The target is a DUF1491 domain-containing protein from Micavibrio aeruginosavorus.

Target sequence: MLGFRAITAKRELMSMAAMKENRIATHLWVEAELRRLSDSGIGVYVTARGDKTGGMVIQKVSDLCGQCRLMGLQRDLLGKLVWINVLQDEIVPESEADLYIQRAKQRDPDLWIIEIEDRTMQADFGKNVF

Starting nanobody, numbered sequentially along the chain: QVQLQESGGGLVQAGGSLRLSCAASGSLSGYNIMGWYRQAPGKQRELVAAINKDGTTKYANSVKGRFTISRDNAANTVYLQMNSLKPEDTAVYYCNVIKMYAGNETEEYWGQGTQVTVSS

Backbone model:
């Protein structure tokens, strides 16, 4: 007798996905968030500029001591745009984050890369929007 | 990997209530979506309810208004409150959590299931 094959939750959830959220063009909210963080004294930089309306965004928050938080904006299985830790660990060495970014840029030329310098690693880039 | 254990199932009269719990062996803070699924004898497993990190929920039409999914990250537990139970709700209920990575990669973890039997 063949073993039981489980249907993945991903397939079930994707079949139930109904509605995309309306969203602001990427360049508009990125530019607003850059201004907001910069005005509060946080170092924030666009190191890759992506598609202005639909480009996805990766943010790297560096503690300036070799550790980073690396998050990407993507849709979850319920259809909502959310920030995902893109590596297995929440905090990673900067060399690991940079390697991921290099690979991500090769696969998606429409991608925005935002780099943030914050010793507390609590910068909230994009959280007002998503 | 996280291990999930469901509890709170059992035998209940139609119209009654049960609360299922899904305890995780580790932190649920890294998981994007948690859900409850059920499988009745001779039927395919079906989604009952799902919840994401920000509290957004989805429900199967057959349970809307009667079932409520919730999560408690401090207790590493996901709940399903089941009210106004019907014989059609009889099934093994499974808990599931999903960790999402970039590029639409996912890891899924499932519990072993808990039996819910609703008598008329």
């Amino acid at each position: 007798m063949l073993g039981f094959r489980a249907i993945t939750a991903k397939r079930e959830l994707m079949s139930m996905a109904a509605m995309k959220e309306n969203r602001i063009a990427t360049h508009l909210w990125v530019e607003a968030e850059l201004r907001r963080l910069s005005d509060s004294g946080i170092g924030v930089y666009v190191t890759a500029r992506g598609d202005k309306t639909g480009g996805m965004v990766i943010q790297k928050v560096s503690d300036l001591c070799g550790q980073c938080r690396l998050m990407g904006l993507q849709r979850d299985l319920l259809g909502k745009l959310v920030w995902i830790n893109v590596l297995q660990d929440e905090i990673v060495p900067e060399s690991e984050a940079d390697l991921y970014i290099q690979r991500a840029k090769q696969r998606d030329p429409d991608l925005w890369i935002i780099e943030i310098e914050d010793r507390t690693m609590q910068a909230d880039f994009g959280k007002n929007v998503f | 990997q996280v291990q999930l254990q469901e509890s709170g199932g059992g035998l209940v009269q139609a119209g009654g209530s049960l609360r299922l719990s899904c305890a995780a062996s580790g932190s649920l803070s890294g998981y994007n979506i948690m859900g409850w699924y059920r499988q009745a004898p001779g039927k395919q497993r079906e989604l009952v309810a799902a919840i994401n990190k920000d509290g957004t929920t989805k429900y199967a039409n057959s349970v809307k208004g009667r079932f409520t999914i919730s999560r408690d990250n401090a207790a590493n537990t996901v709940y399903l409150q089941m009210n106004s139970l019907k014989p059609e709700d009889t099934a093994v209920y499974y808990c599931n959590v999903i960790k999402m990575y970039a590029g639409n990669e996912t890891e899924e973890y499932w519990g072993q299931g808990t039996q819910v039997t609703v008598s008329s």

All structures and outcomes here are computed predictions, and none has been checked by experiment.

## Step 1: Positions 54, 104 and 106

The nanobody gets lysine in place of Asp54 in CDR2, plus serine in place of Asn104 and arginine in place of Thr106 in CDR3. Its predicted engagement with the target fades sharply.

Asp54 originally forms a salt bridge with target Lys80, while Asn104 and Thr106 contact target Lys10. The variant has no reliable pose. New positive charges near both lysines could be repulsive, though no mutation can be blamed individually.

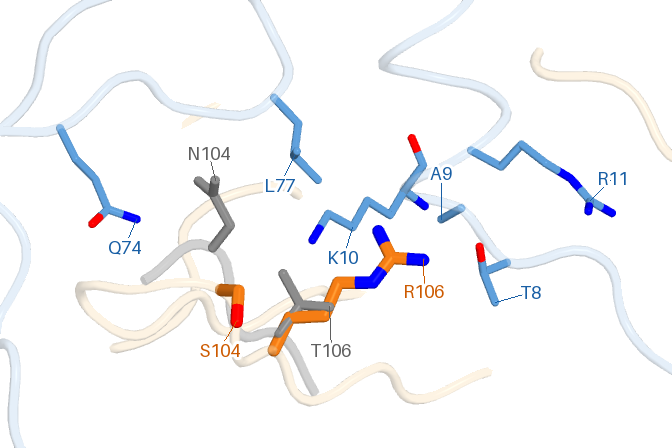
Serine at 104 and arginine at 106, laid onto the earlier pose near target Lys10 and Gln74, with old side chains gray, new ones orange and target residues blue. Each close-up shows one of several predicted models, with close polar atoms joined by dashes; only those that persist from model to model count as bonds in the text.

## Step 2: Position 108

Back on the starting design, serine in place of Glu108 in CDR3 raises a flag for a possible loss of predicted affinity.

The glutamate rests against target Thr8 and Ala9 and hydrogen bonds to the backbone of Ala9 and Lys10. Serine may be too short to reach that stretch, but the variant's placement is too uncertain to tell.

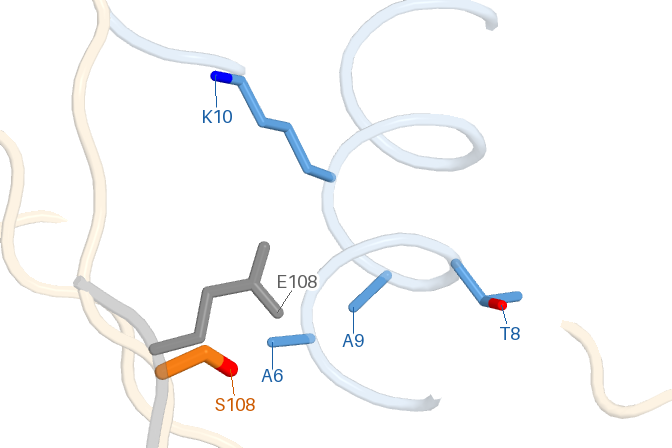
Serine in place of Glu108, near target Thr8, Ala9 and Lys10.

## Step 3: Positions 32, 54 and 98

Each CDR takes a mutation: arginine in place of Asn32, phenylalanine in place of Asp54 and threonine in place of Ile98. The modelled grip is much looser than the running best's.

No convincing complex emerges. Phenylalanine cannot keep the salt bridge to target Lys80, and threonine offers less nonpolar surface where Ile98 meets target Ala9 and Leu77. Either could matter, as could a bulky arginine where Asn32 only grazes target Ile84.

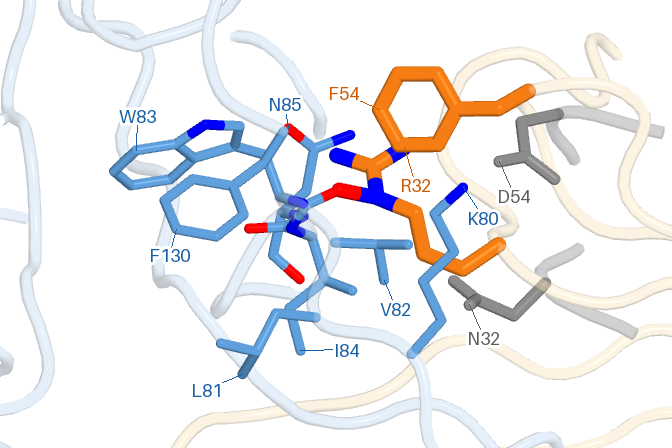
Arginine at 32 and phenylalanine at 54, with target Lys80, Val82 and Ile84.

## Step 4: Positions 33, 58 and 96

Next come tyrosine in place of Ile33 in CDR1, methionine in place of Lys58 in CDR2 and alanine in place of Asn96 in CDR3. Engagement is predicted to fade.

Ile33 sits against the target's Asp76, Leu77 and Leu78, where a tyrosine ring may fit poorly. Methionine cannot reproduce Lys58's hydrogen bond to the target's Leu78 backbone, while Asn96 has only a faint contact with target Ala9 to lose. Without a dependable pose, the cause stays open.

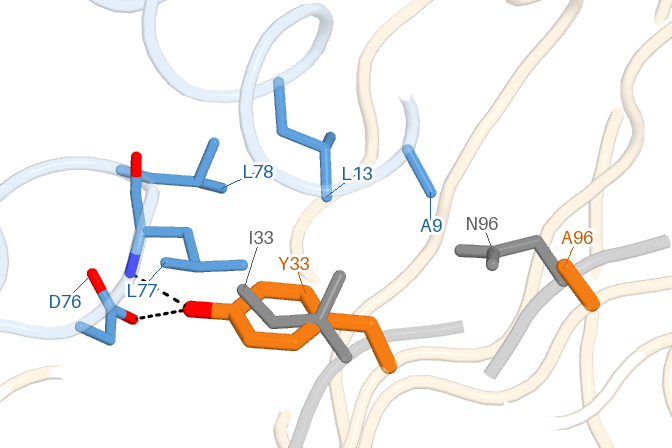
Tyrosine at 33 and alanine at 96, with target Ala9, Asp76, Leu77 and Leu78.

## Step 5: Positions 32, 33 and 59

This step puts serine in place of Asn32, leucine in place of Ile33 and, in CDR2, glutamine in place of Tyr59. The prediction flags a possible affinity loss.

Asn32 and Tyr59 only brush target Ile84 and Met16, respectively. That makes Ile33 a reasonable suspect, since leucine branches differently and may fit the target less snugly. However, the variant cannot be placed reliably, and the leucine is not tested alone.

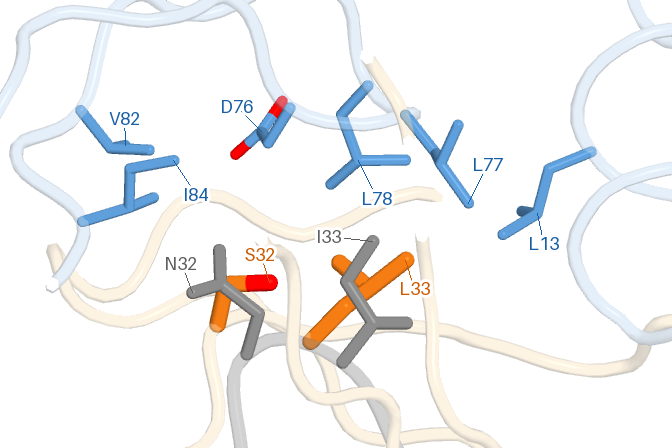
Leucine at 33 and serine at 32, near target Asp76, Leu77, Leu78 and Ile84.

## Step 6: Positions 51, 52 and 101

CDR2 receives valine in place of Ile51 and lysine in place of Asn52, and CDR3 receives threonine in place of Tyr101. The expected grip is far looser than before.

Asn52 hydrogen bonds to target Asp76 and lies against Leu78, which Ile51 hardly reaches. Tyr101 has a backbone hydrogen bond with target Gln74. Lysine near an aspartate sounds attractive, yet no clear pose results, perhaps because it is too long for the site.

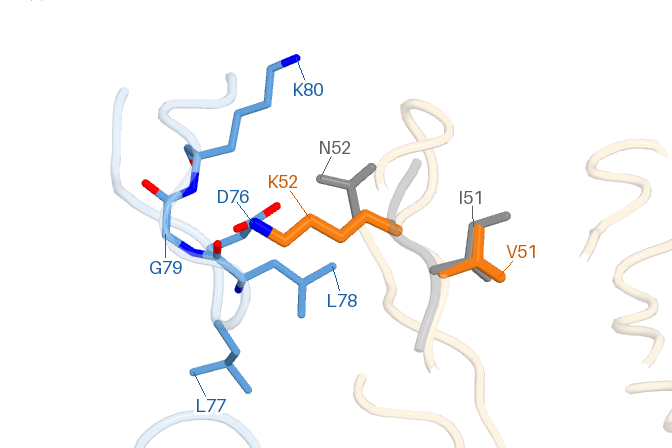
Lysine at 52 and valine at 51, laid onto the earlier pose beside target Asp76, Leu78 and Lys80.

## Step 7: Positions 33, 58 and 108

With glycine in place of Ile33, leucine in place of Lys58 and threonine in place of Glu108, predicted engagement falls away steeply.

Glycine removes the side chain that covers target Asp76 through Leu78. The other mutations replace residues that hydrogen bond to the target's backbone at Leu78, Ala9 and Lys10. Disturbing both patches at once may be why the variant lacks a credible pose.

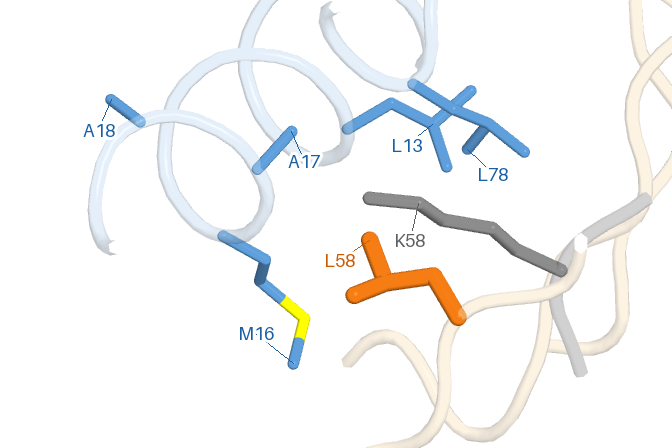
Leucine in place of Lys58, with target Leu13, Met16 and Leu78.

## Step 8: Positions 31, 96 and 103

CDR1 takes histidine in place of Tyr31, while CDR3 takes methionine in place of Asn96 and leucine in place of Gly103. The flag here is for a possible gain in predicted affinity.

Tyr31 has no steady contact, whereas His31 hydrogen bonds to target Asp76 and nestles against Val82 and Ile84. Its compact, polar ring seems suited to this mixed surface. Leu103 reaches target Met56, where glycine only skims Gln74. Position 96 stays marginal, now grazing target Leu13.

Binder Ala102 and Asn104 also gain backbone hydrogen bonds with target Asn85 and Gln74, while Lys58 loses its bond to target Leu78. The credit cannot be divided, and all three mutations carry forward as the running best.

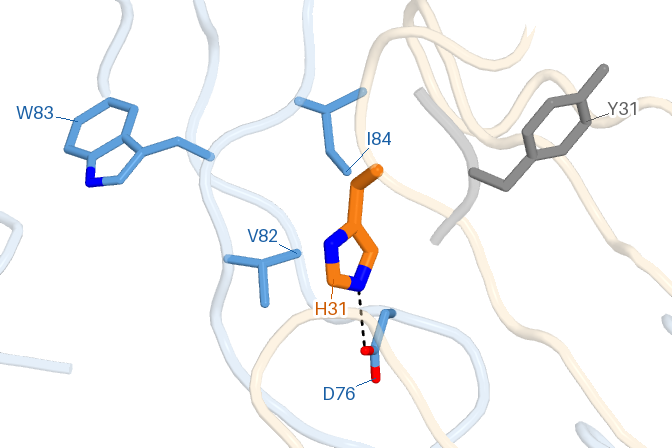
Histidine in place of Tyr31 near target Asp76, Val82 and Ile84, with the old binder laid onto the new pose.

## Step 9: Positions 33, 96 and 103

The running best now gets lysine in place of Ile33, phenylalanine in place of Met96 and aspartate in place of Leu103. Its computed grip loosens greatly.

Charges replace the nonpolar side chains facing target Leu77, Leu78 and Met56, and burying them would probably be costly. Phenylalanine also adds bulk near target Leu13. There is no trustworthy pose to separate these effects.

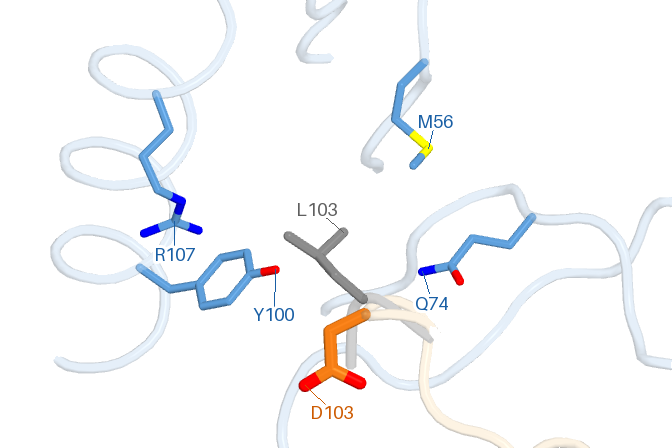
Aspartate in place of Leu103, laid onto the earlier pose near target Met56 and Gln74.

## Step 10: Positions 30, 50 and 102

This variant has histidine in place of Gly30, isoleucine in place of Ala50 and valine in place of Ala102, one in each CDR. Its modelled engagement likely fades.

All three add contacts: His30 with target Met71, Asn85 and Glu90, Ile50 with target Leu13 and Leu78, and Val102 with target Gly72, Ile84 and Val86. But binder Ile33 loses target Leu78, framework Leu47 loses target Leu13, and Asp54's salt bridge breaks. The extra bulk may displace contacts worth more than those it creates.

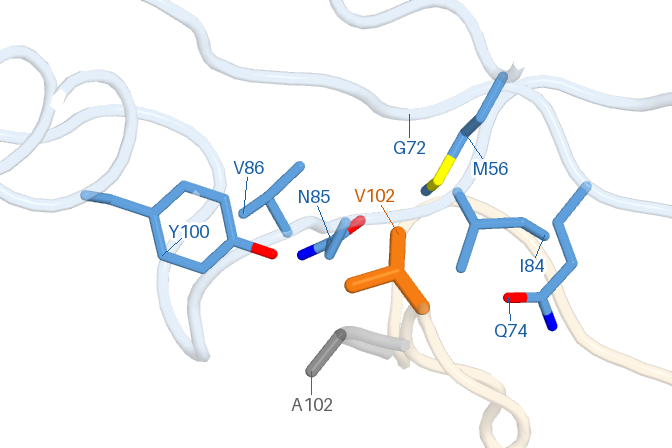
Valine in place of Ala102, with target Gly72, Ile84, Asn85 and Val86.

## Step 11: Positions 31, 100 and 108

Tyrosine returns in place of His31, alongside leucine in place of Met100 and aspartate in place of Glu108 in CDR3. The prediction flags a possible large affinity loss.

The reversion removes the histidine that bonds to target Asp76. Met100 also touches that aspartate, and Glu108 rests on target Ala9. Changing two partners of Asp76 together could be the problem, but the new pose is too uncertain to confirm it.

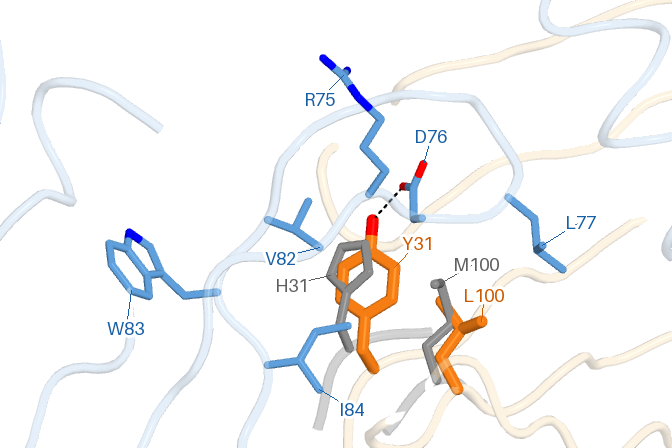
Tyrosine at 31 and leucine at 100, around target Asp76, Val82 and Ile84.

## Step 12: Position 100

With tyrosine in place of Met100 as the only mutation, the predicted grip is tighter than before.

Methionine contacts only target Asp76 in the running best. Tyrosine keeps that contact, adds target Ile84 and hydrogen bonds to the target's Leu77 backbone. A broad ring with a polar tip appears to serve both packing and bonding here.

Nearby, binder Tyr101 settles against target Gln88, and the backbone bond with target Asn85 passes from Ala102 to Leu103. Tyr100 joins the running best.

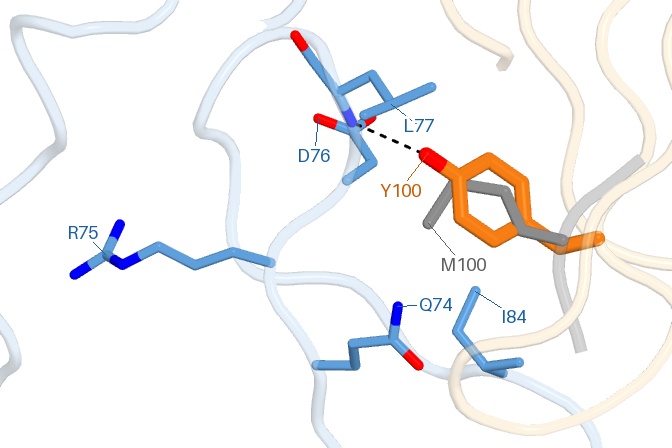
Tyrosine in place of Met100, beside target Asp76, Leu77 and Ile84.

## Step 13: Position 100 again

Proline goes in place of the binder's Tyr100, and engagement is expected to weaken dramatically.

Proline still touches target Ile84, but loses the Asp76 contact and the hydrogen bond to Leu77. A new contact between binder Lys58 and target Met16 does not compensate. Proline's short reach is a likely cause, and its constrained backbone may also strain CDR3.

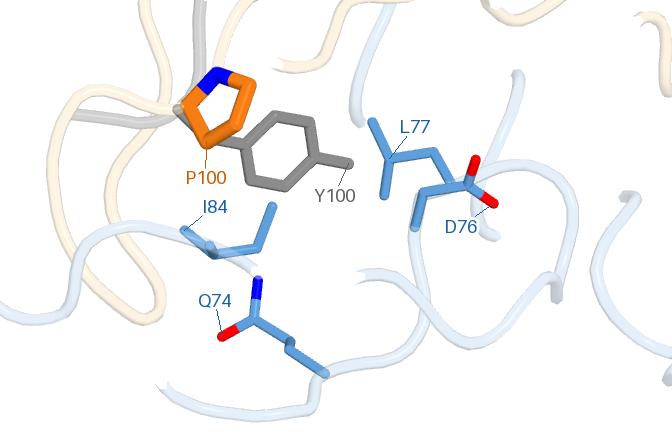
Proline in place of binder Tyr100, with target Asp76, Leu77 and Ile84.

## Step 14: Position 31

Asparagine in place of His31 draws a flag for a possible large drop in computed affinity.

Asparagine hydrogen bonds to the backbone of target Trp83, but gives up histidine's bond to Asp76 and its packing against Val82 and Ile84. Polarity alone seems insufficient, and the ring's size and bonding geometry probably matter too.

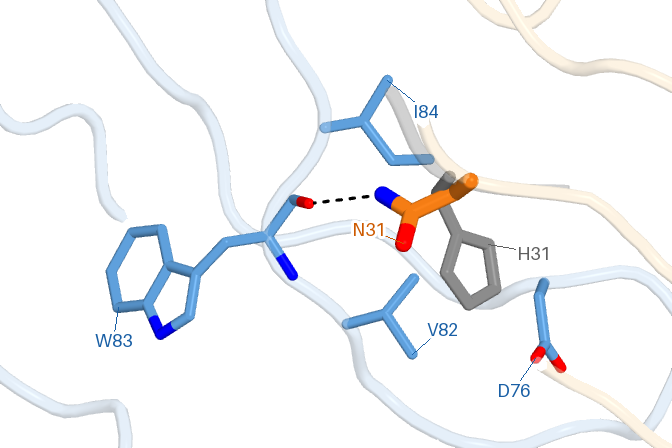
Asparagine in place of His31, near target Asp76, Val82, Trp83 and Ile84.

## Step 15: Position 101

With phenylalanine in place of Tyr101 in CDR3, the modelled grip is about as tight as before.

Both rings lie against target Gln88, suggesting that the hydroxyl contributes little. Binder Thr56 picks up a contact with target Lys80 to no clear benefit, and the running best keeps its tyrosine.

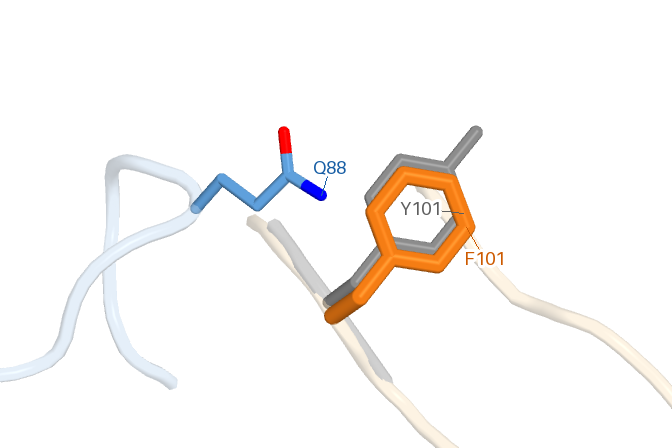
Phenylalanine in place of Tyr101, beside target Gln88.

## Step 16: Position 108 revisited

Valine goes in place of Glu108, and predicted engagement remains roughly steady.

Glutamate's contact with target Ala9 and bond to the Lys10 backbone give way to packing against Ala6. Framework residues Tyr37 and Trp110 also gain contact with target Phe4, which may help offset the loss. A negative charge looks dispensable in this background, though valine is not carried forward.

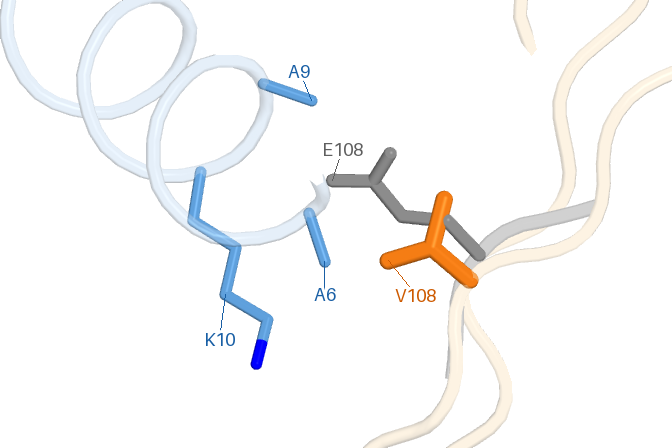
Valine in place of Glu108, with target Ala6, Ala9 and Lys10.

## Step 17: Positions 33, 52 and 59

This step combines leucine in place of Ile33, phenylalanine in place of Asn52 and leucine in place of Tyr59. The predicted grip is much looser than before.

The variant finds no well-defined pose. Phenylalanine cannot supply Asn52's hydrogen bond to target Asp76, and leucine at 33 reshapes the surface facing the same target segment. Tyr59, which scarcely meets target Met16, is a less obvious suspect.

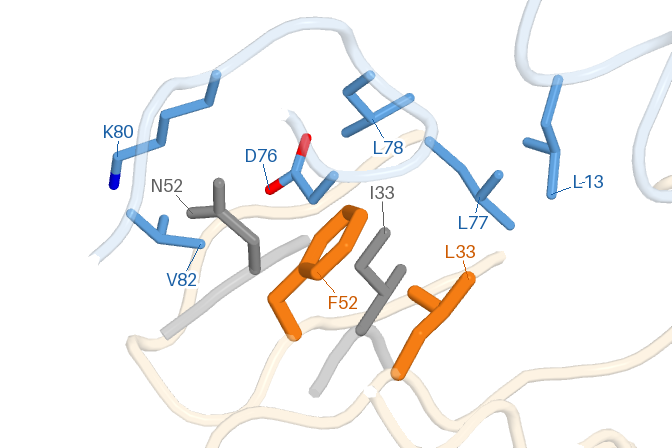
Phenylalanine at 52 and leucine at 33, around target Asp76, Leu77 and Leu78.

## Step 18: Aspartate at position 108

Aspartate in place of Glu108 is flagged as possibly making no difference to predicted affinity.

The shorter acid lies against target Ala6 and Lys10, giving up the Ala9 contact and backbone bond. Binder Lys58 gains contact with target Met16, and Asn104 gains a hydrogen bond to target Gln74. This tolerance hints that step 11's loss comes from its other mutations, although the background differs. Glu108 stays.

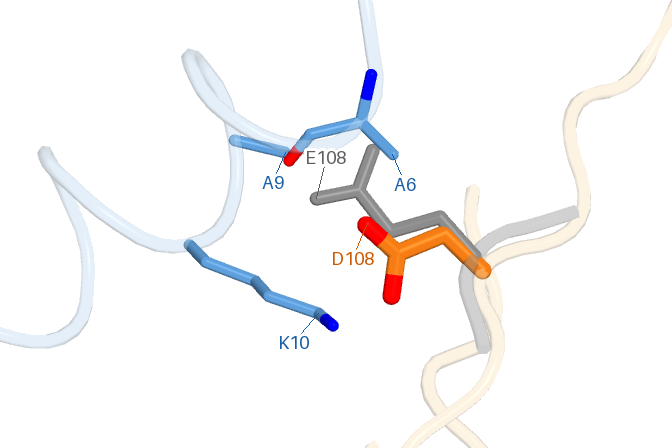
Aspartate in place of Glu108, with target Ala6, Ala9 and Lys10.

## What the target favors

The overall best is the step 12 design, carrying His31, Met96, Tyr100 and Leu103. It is predicted to bind far better than the start, with moderate confidence in the modelled interface.

Final sequence: QVQLQESGGGLVQAGGSLRLSCAASGSLSGHNIMGWYRQAPGKQRELVAAINKDGTTKYANSVKGRFTISRDNAANTVYLQMNSLKPEDTAVYYCMVIKYYALNETEEYWGQGTQVTVSS

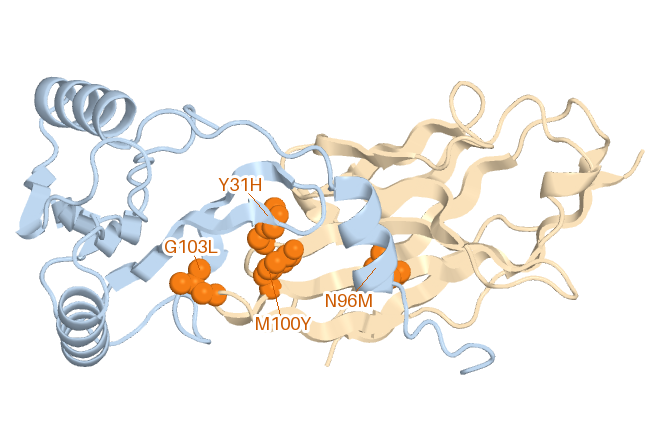
The final complex, with the target pale blue, the binder pale orange and side chains that differ from the start as orange spheres.

The predictions favor a binder that surrounds the target's Asp76 to Leu78 segment and covers nearby Val82 and Ile84. The clearest evidence is for rings that both pack and hydrogen bond: histidine at binder position 31 and tyrosine at 100. Combined mutations suggest, less firmly, keeping nonpolar Ile33 and Ile98 against that segment, polar Asn52 beside target Asp76, acidic Asp54 opposite target Lys80, and nonpolar Leu103 against target Met56.

Framework residues Tyr37, Leu47 and Trp110 cover the target helix around Ala9 and Glu12, though no step tests them. Binder position 101 accepts either aromatic ring tried. Position 108 accepts glutamate, aspartate or valine in the final background, although serine fares worse in the starting one.

The predictions disfavor asparagine at 31, proline at 100, and combinations that put charges on nonpolar patches, face target lysines with positive residues, or add bulk at the expense of established contacts.